Editing a minibinder against a DUF3240 protein

Our target is a DUF3240 domain-containing protein from Alphaproteobacteria.

Target sequence: MTPVTLTLAAPRALEEKLVQFLLEDEVAGAAGFTIRESVAYGRALEFRTVSERIGGRIRQIEIRLALTADVAPPLIERLRSAVSDGSVTWRVATVSASGTLG

Starting binder: NNLKNKKYRFIIKIIKLSPNAEDYEELVEEFIKKVKDVTLDEFMDAYEKFIEKLLEEDPNIEIINKIDEDGKKDTITFKEGDKVLEIEIEIIPV

Nothing here has been tested at the bench: the structures and all effects on binding are a model's predictions.

We begin, with the starting binder as our reference, by making the edits Phe10Tyr, Asp45Glu and Ile67Leu. The binder's Phe10 grazes target Ser51, its helical Asp45 forms a salt bridge with target Arg59, and its strand residue Ile67 rests against target Arg48, Thr49, Val50 and Arg53. The modelled interface deteriorates, and the binder can no longer be placed with confidence. These edits are chemically mild, so exact side-chain shape may matter, but we cannot single one out.

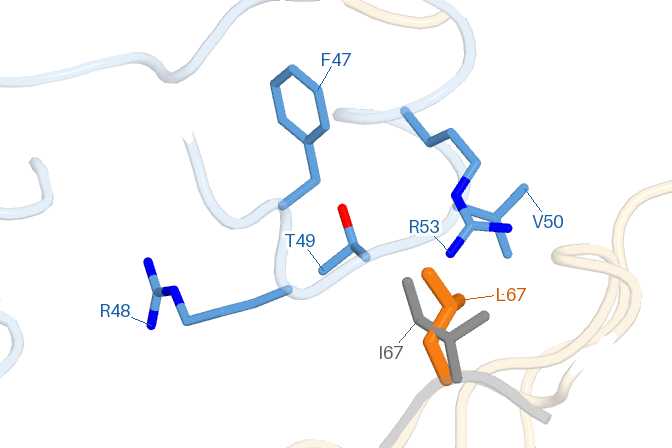
Ile67Leu beside target Phe47, Arg48, Thr49, Val50 and Arg53, with the old side chain gray, the new one orange and the target's residues blue. These views use one predicted model apiece and draw its polar contacts as dashes; the text counts only contacts that most of the models share.

The next design combines Asn60Met, Asp74Gln and Ile91Ser. Asn60, in a loop, brushes target Lys17. Asp74 lies against target Thr49 and Val50 and hydrogen-bonds to the backbone of that valine, while Ile91 nestles against target Val50, Ser51 and Ile54. Here the modelled interface deteriorates sharply, leaving no reliable pose. A small, polar serine plausibly fails to cover the hydrophobic patch, and glutamine may disturb the backbone bond.

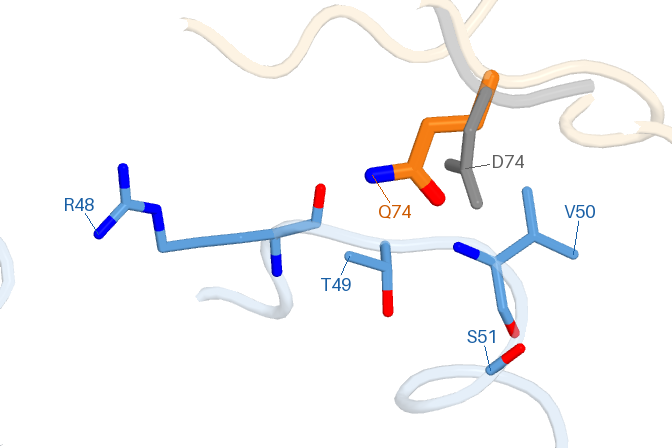
Asp74Gln laid onto the reference pose, with target Arg48, Thr49, Val50 and Ser51.

Now take Leu3Phe, Lys72Gln and Ile91Tyr. Of the binder's loop residues, Leu3 has no lasting contact and Lys72 only skims target Val50; Ile91 is the strand residue on the hydrophobic patch. The result is a large deterioration of the modelled interface, with an uncertain pose. Since the loop residues contribute little contact, suspicion falls on tyrosine, which may be too bulky there.

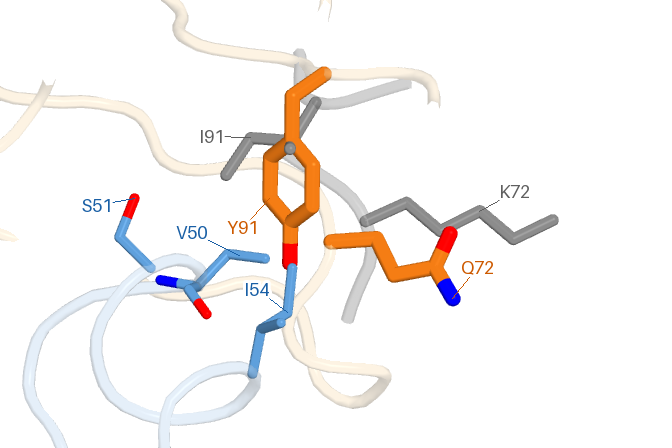
Ile91Tyr and Lys72Gln laid onto the reference pose, with target Val50, Ser51 and Ile54.

We turn to Met44Arg, Asn65Asp and Ile91Met. The binder's Met44 leans on target Arg59, Asn65 on target Arg48, and Ile91 on the patch around target Val50. The modelled interface deteriorates badly, and no trustworthy pose emerges. An arginine facing Arg59 could be repelled, and flexible methionine may fit less snugly than branched isoleucine.

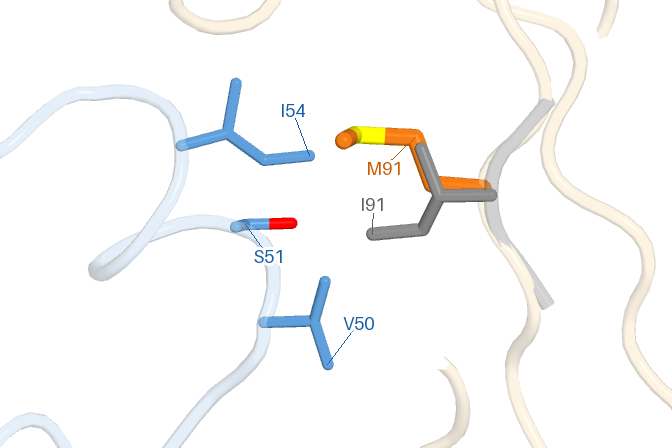
Ile91Met laid onto the reference pose, with target Val50, Ser51 and Ile54.

Consider Tyr47Glu, in the binder's second helix, together with Glu80Lys, in its third strand. Neither original residue keeps a steady contact with the target. The modelled interface improves, and this design becomes the reference. The new residues make no steady contact either, so the contacts do not explain the gain.

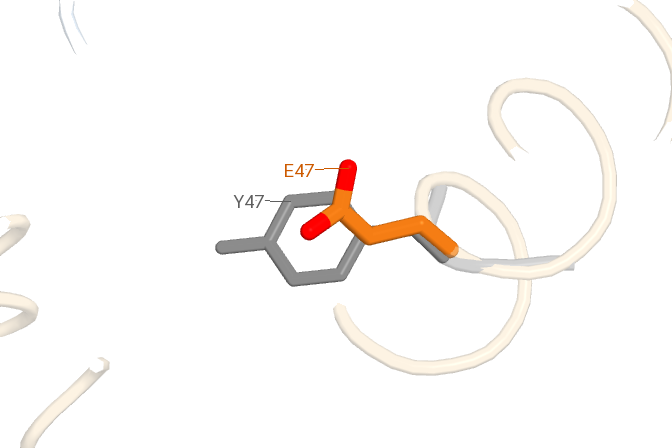
Tyr47Glu, with no target residue close enough to be drawn.

Along that same helix come Asp45His, Glu52Asp and Leu55Thr. Asp45 pairs with target Arg59, the binder's Glu52 sits near the like charge of target Glu16, and Leu55 lightly touches target Ala13 and Leu14. We see the modelled interface deteriorate steeply, with no dependable pose. Histidine removes a negative charge beside Arg59, a likely cost, though the other edits may contribute.

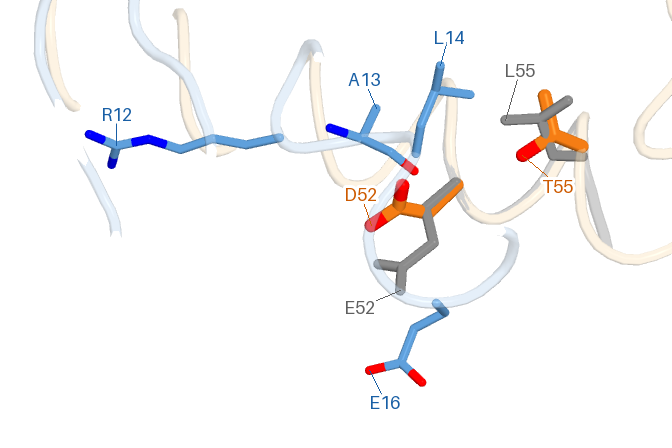
Glu52Asp and Leu55Thr laid onto the reference pose, with target Arg12, Ala13, Leu14 and Glu16.

Next is Met44Trp on its own. In the reference, this helical methionine lies against target Ser51 and Arg59. The modelled interface improves greatly, and we carry the tryptophan into a new reference. It hydrogen-bonds to target Ser51, and its contacts now spread over target Ser51, Glu52, Arg57 and Arg59. The broad indole ring probably fills space that methionine leaves open, offering a flat face to the arginines and an NH group for hydrogen bonding.

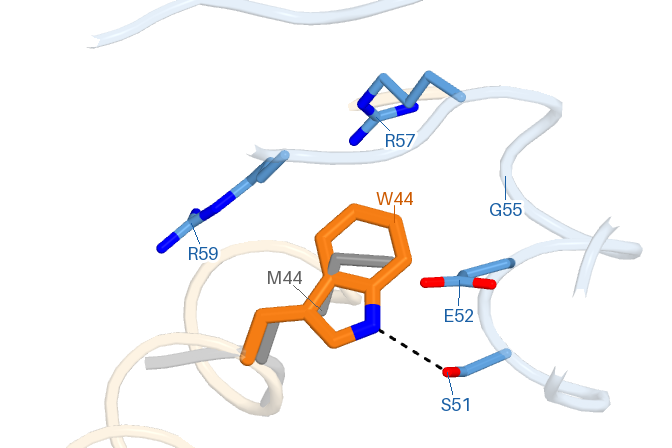
Met44Trp among target Ser51, Glu52, Gly55, Arg57 and Arg59.

The following design carries Lys4Leu, Glu69Lys and Asp74Glu. The binder's Lys4 lies along target Arg57, Glu69 has no regular partner, and Asp74 bonds to the backbone of target Val50. A large deterioration of the modelled interface follows. Leu4 hardly reaches Arg57, and Lys69 finds no partner. Glu74 keeps the aspartate's contacts and adds a hydrogen bond to the backbone of target Ser51. Lost packing at position 4, or added positive charge facing an arginine-rich target, may outweigh that bond.

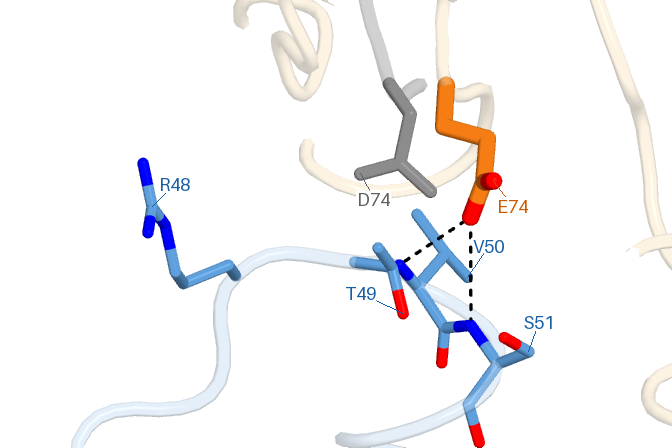
Asp74Glu with target Arg48, Thr49, Val50 and Ser51.

Now we group Lys4Leu with Asn65Lys and Ile91Ala. Lys4 rests on target Arg57, Asn65 just brushes target Arg48 and Thr49, and Ile91 covers target Val50, Ser51 and Ile54. The modelled interface deteriorates severely. Lys65 settles against Thr49, but Leu4 makes only glancing contact with Arg57, as does Ala91 with Val50 and Ile54. Alanine looks too small to cover the patch, although the edits are not separated.

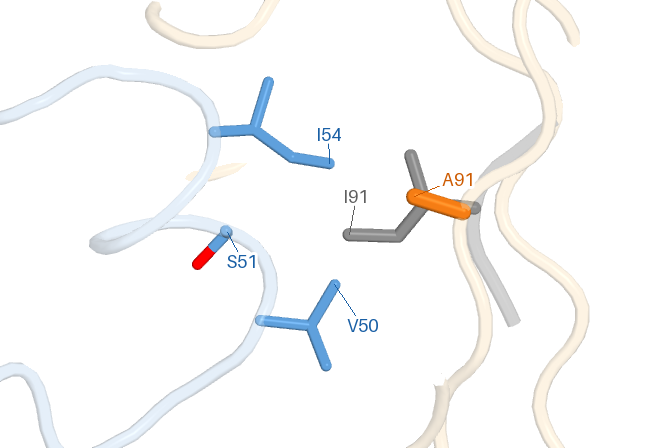
Ile91Ala with target Val50, Ser51 and Ile54.

What about Lys4Leu with Ile67Leu? The lysine lies against target Arg57, and the isoleucine spans target Arg48, Thr49, Val50 and Arg53. This pairing makes the modelled interface deteriorate. Leu4 scarcely meets Arg57, and Leu67 retains Val50 and Arg53 but lets go of Arg48 and Thr49. Isoleucine branches closer to the backbone, which may suit both the strand and this surface, but either edit could be responsible.

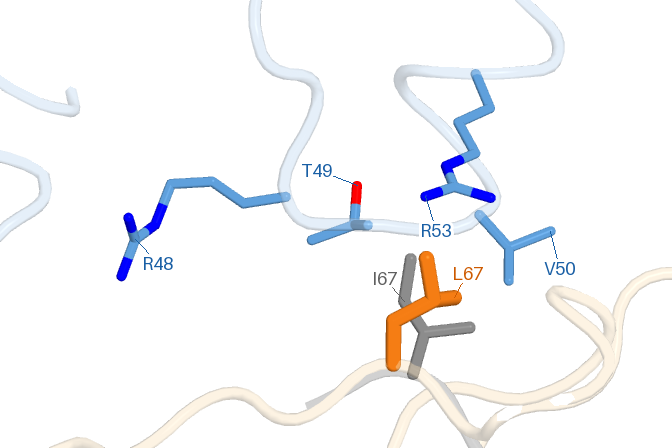
Ile67Leu with target Arg48, Thr49, Val50 and Arg53.

Back on the binder's helix, we try Trp44Asp, Glu52Phe and Glu56Asn. Trp44 bonds to target Ser51 and lies against the nearby arginines, Glu52 touches target Ala13, and Glu56 is close to target Glu16. The modelled interface deteriorates heavily. Asp44 still bonds to Ser51, touches Arg59 and gains a salt bridge with Arg57; Phe52 shifts to Glu16, and Asn56 has no steady partner. Elsewhere, the binder's Asn65 gains a hydrogen bond to target Arg48, but Ile67 loses target Val50 and Ile91 loses Ser51. Polar bonds apparently cannot replace the ring's broad packing.

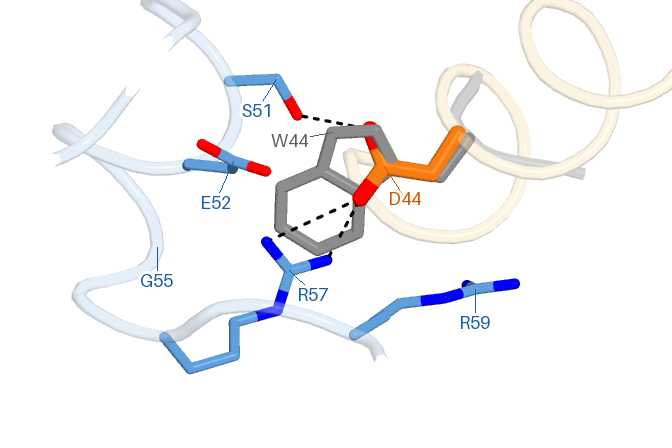
Trp44Asp with target Ser51, Glu52, Gly55, Arg57 and Arg59.

Then come Leu3Asn, Asp23Pro and Glu56Arg. The binder's Leu3 and Asp23 make no lasting contact, while Glu56 faces the like charge of target Glu16. With these edits the modelled interface improves, and all of them enter the reference. Arg56 forms a salt bridge with Glu16, whereas Asn3 and Pro23 stay out of contact. Turning repulsion into attraction is the likeliest reason, though no design tests that edit alone.

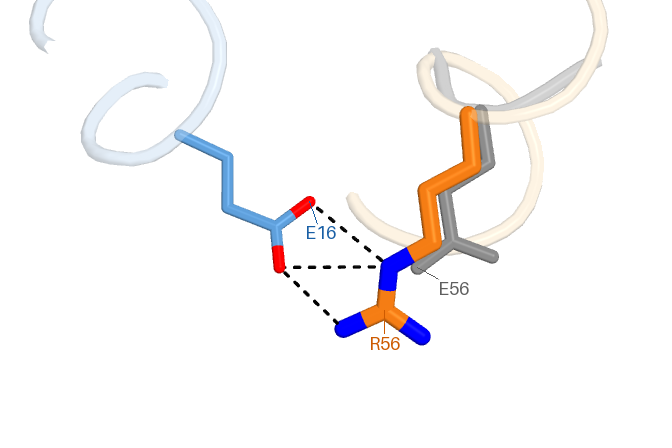
Glu56Arg with target Glu16.

Two acids trade lengths in Glu48Asp and Asp74Glu. The binder's Glu48 touches target Arg12 and Ala13 and pairs with Arg59; Asp74 holds the backbone of target Val50. The modelled interface deteriorates. Asp48 keeps the salt bridge and Ala13 but loses Arg12. Glu74 again adds a bond to the Ser51 backbone, and the binder's Asn65 comes against target Thr49. Aspartate may be too short at 48, or glutamate may fit awkwardly at 74 despite its extra bond.

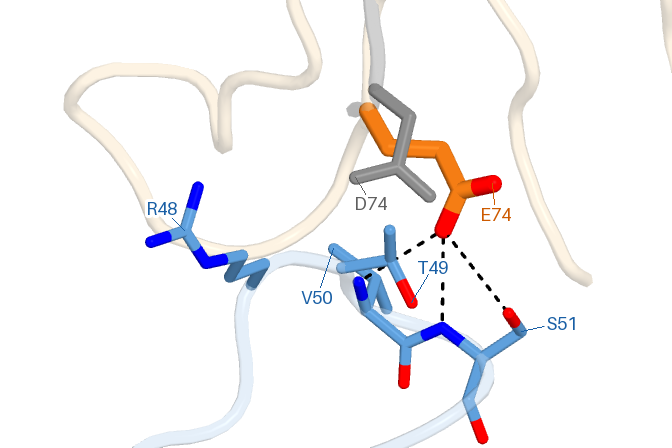
Asp74Glu beside target Arg48, Thr49, Val50 and Ser51.

We move to Glu52Gln and Gly71Val. The binder's Glu52 rests on target Ala13, and Gly71, in a loop, grazes target Val50 and Arg53. The modelled interface is essentially unchanged, so the reference stays. Gln52 still touches Ala13, Val71 has no steady contact, and the binder's Glu69 gains a salt bridge with target Arg53. Position 52 seems not to need its charge, although small effects could be cancelling.

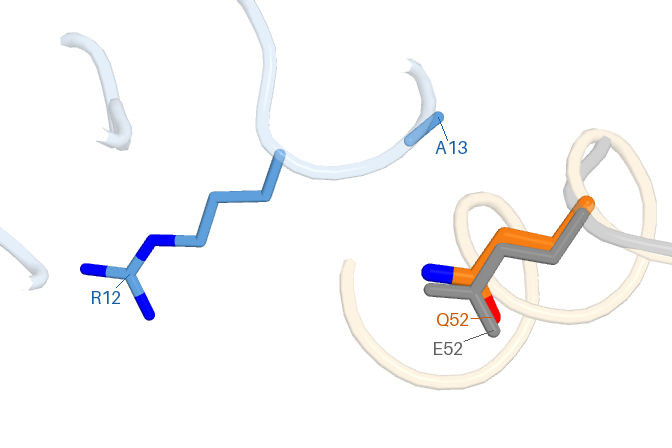
Glu52Gln with target Arg12 and Ala13.

Here is a single edit, Asp41Lys. This aspartate, on the binder's second helix, forms salt bridges with target Arg57 and Arg59. The modelled interface deteriorates dramatically. Lys41 merely brushes Arg59, and the effect spreads: Trp44 loses target Glu52, and Glu48 loses target Ala13. A positive charge between these arginines probably replaces attraction with repulsion and unsettles the helix's fit.

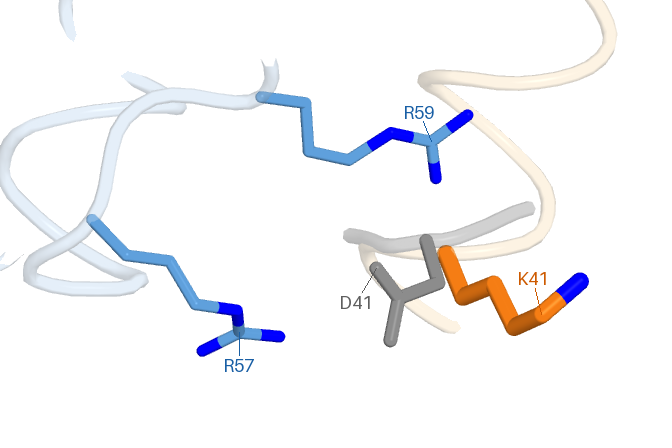
Asp41Lys with target Arg57 and Arg59.

Now consider Asp41Ser with Arg56Lys. Asp41 pairs with target Arg57 and Arg59, and Arg56 with target Glu16. The modelled interface deteriorates, though less than with lysine at 41. Ser41 and Lys56 only graze those partners, and the binder's Glu48 again loses target Ala13. Neutral serine presumably forfeits the attraction without adding repulsion, while lysine at 56 keeps the charge but may lack arginine's reach.

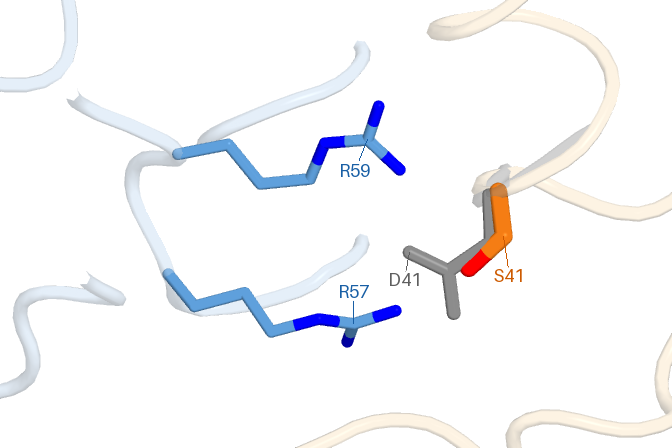
Asp41Ser with target Arg57 and Arg59.

The best design overall therefore carries Leu3Asn, Asp23Pro, Met44Trp, Tyr47Glu, Glu56Arg and Glu80Lys. Its modelled interface is confidently predicted and greatly improved over the start.

Final binder: NNNKNKKYRFIIKIIKLSPNAEPYEELVEEFIKKVKDVTLDEFWDAEEKFIEKLLREDPNIEIINKIDEDGKKDTITFKKGDKVLEIEIEIIPV

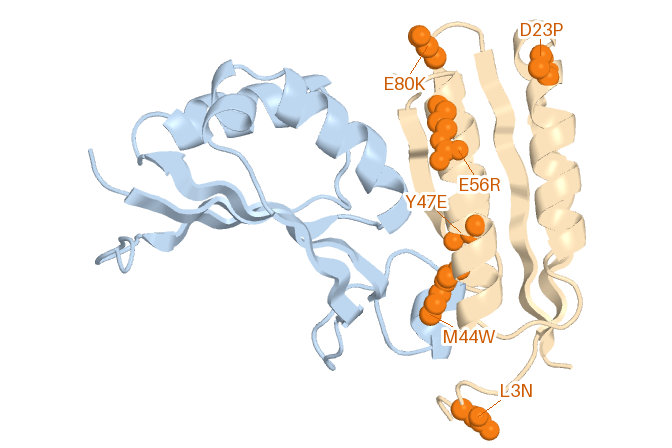
The whole final complex, with the target pale blue, the binder pale orange and side chains that differ from the start as orange spheres.

So what does this target want? Around its Arg57 and Arg59, the predictions favor acids on the binder's helix, Asp41, Asp45 and Glu48, with the broad ring of Trp44 reaching across to target Ser51. The evidence is cleanest for 41 and 44, each edited alone. Farther along, they favor Arg56 opposite target Glu16.

Against the target's stretch from Arg48 to Ile54, the predictions favor keeping the branched, hydrophobic Ile67 and Ile91 and the short Asp74 at the Val50 backbone, though these only change alongside other edits. The binder's Tyr8, Leu40 and Phe43 also cover this region and remain untested.

The predictions argue against positive charge at binder position 41, losing the ring at 44, and replacing Ile91, whether with smaller, larger or more flexible side chains. They also counsel caution over trading Lys4 for leucine, and over seemingly conservative swaps at the interface, where a side chain's length and branching appear to matter along with its charge.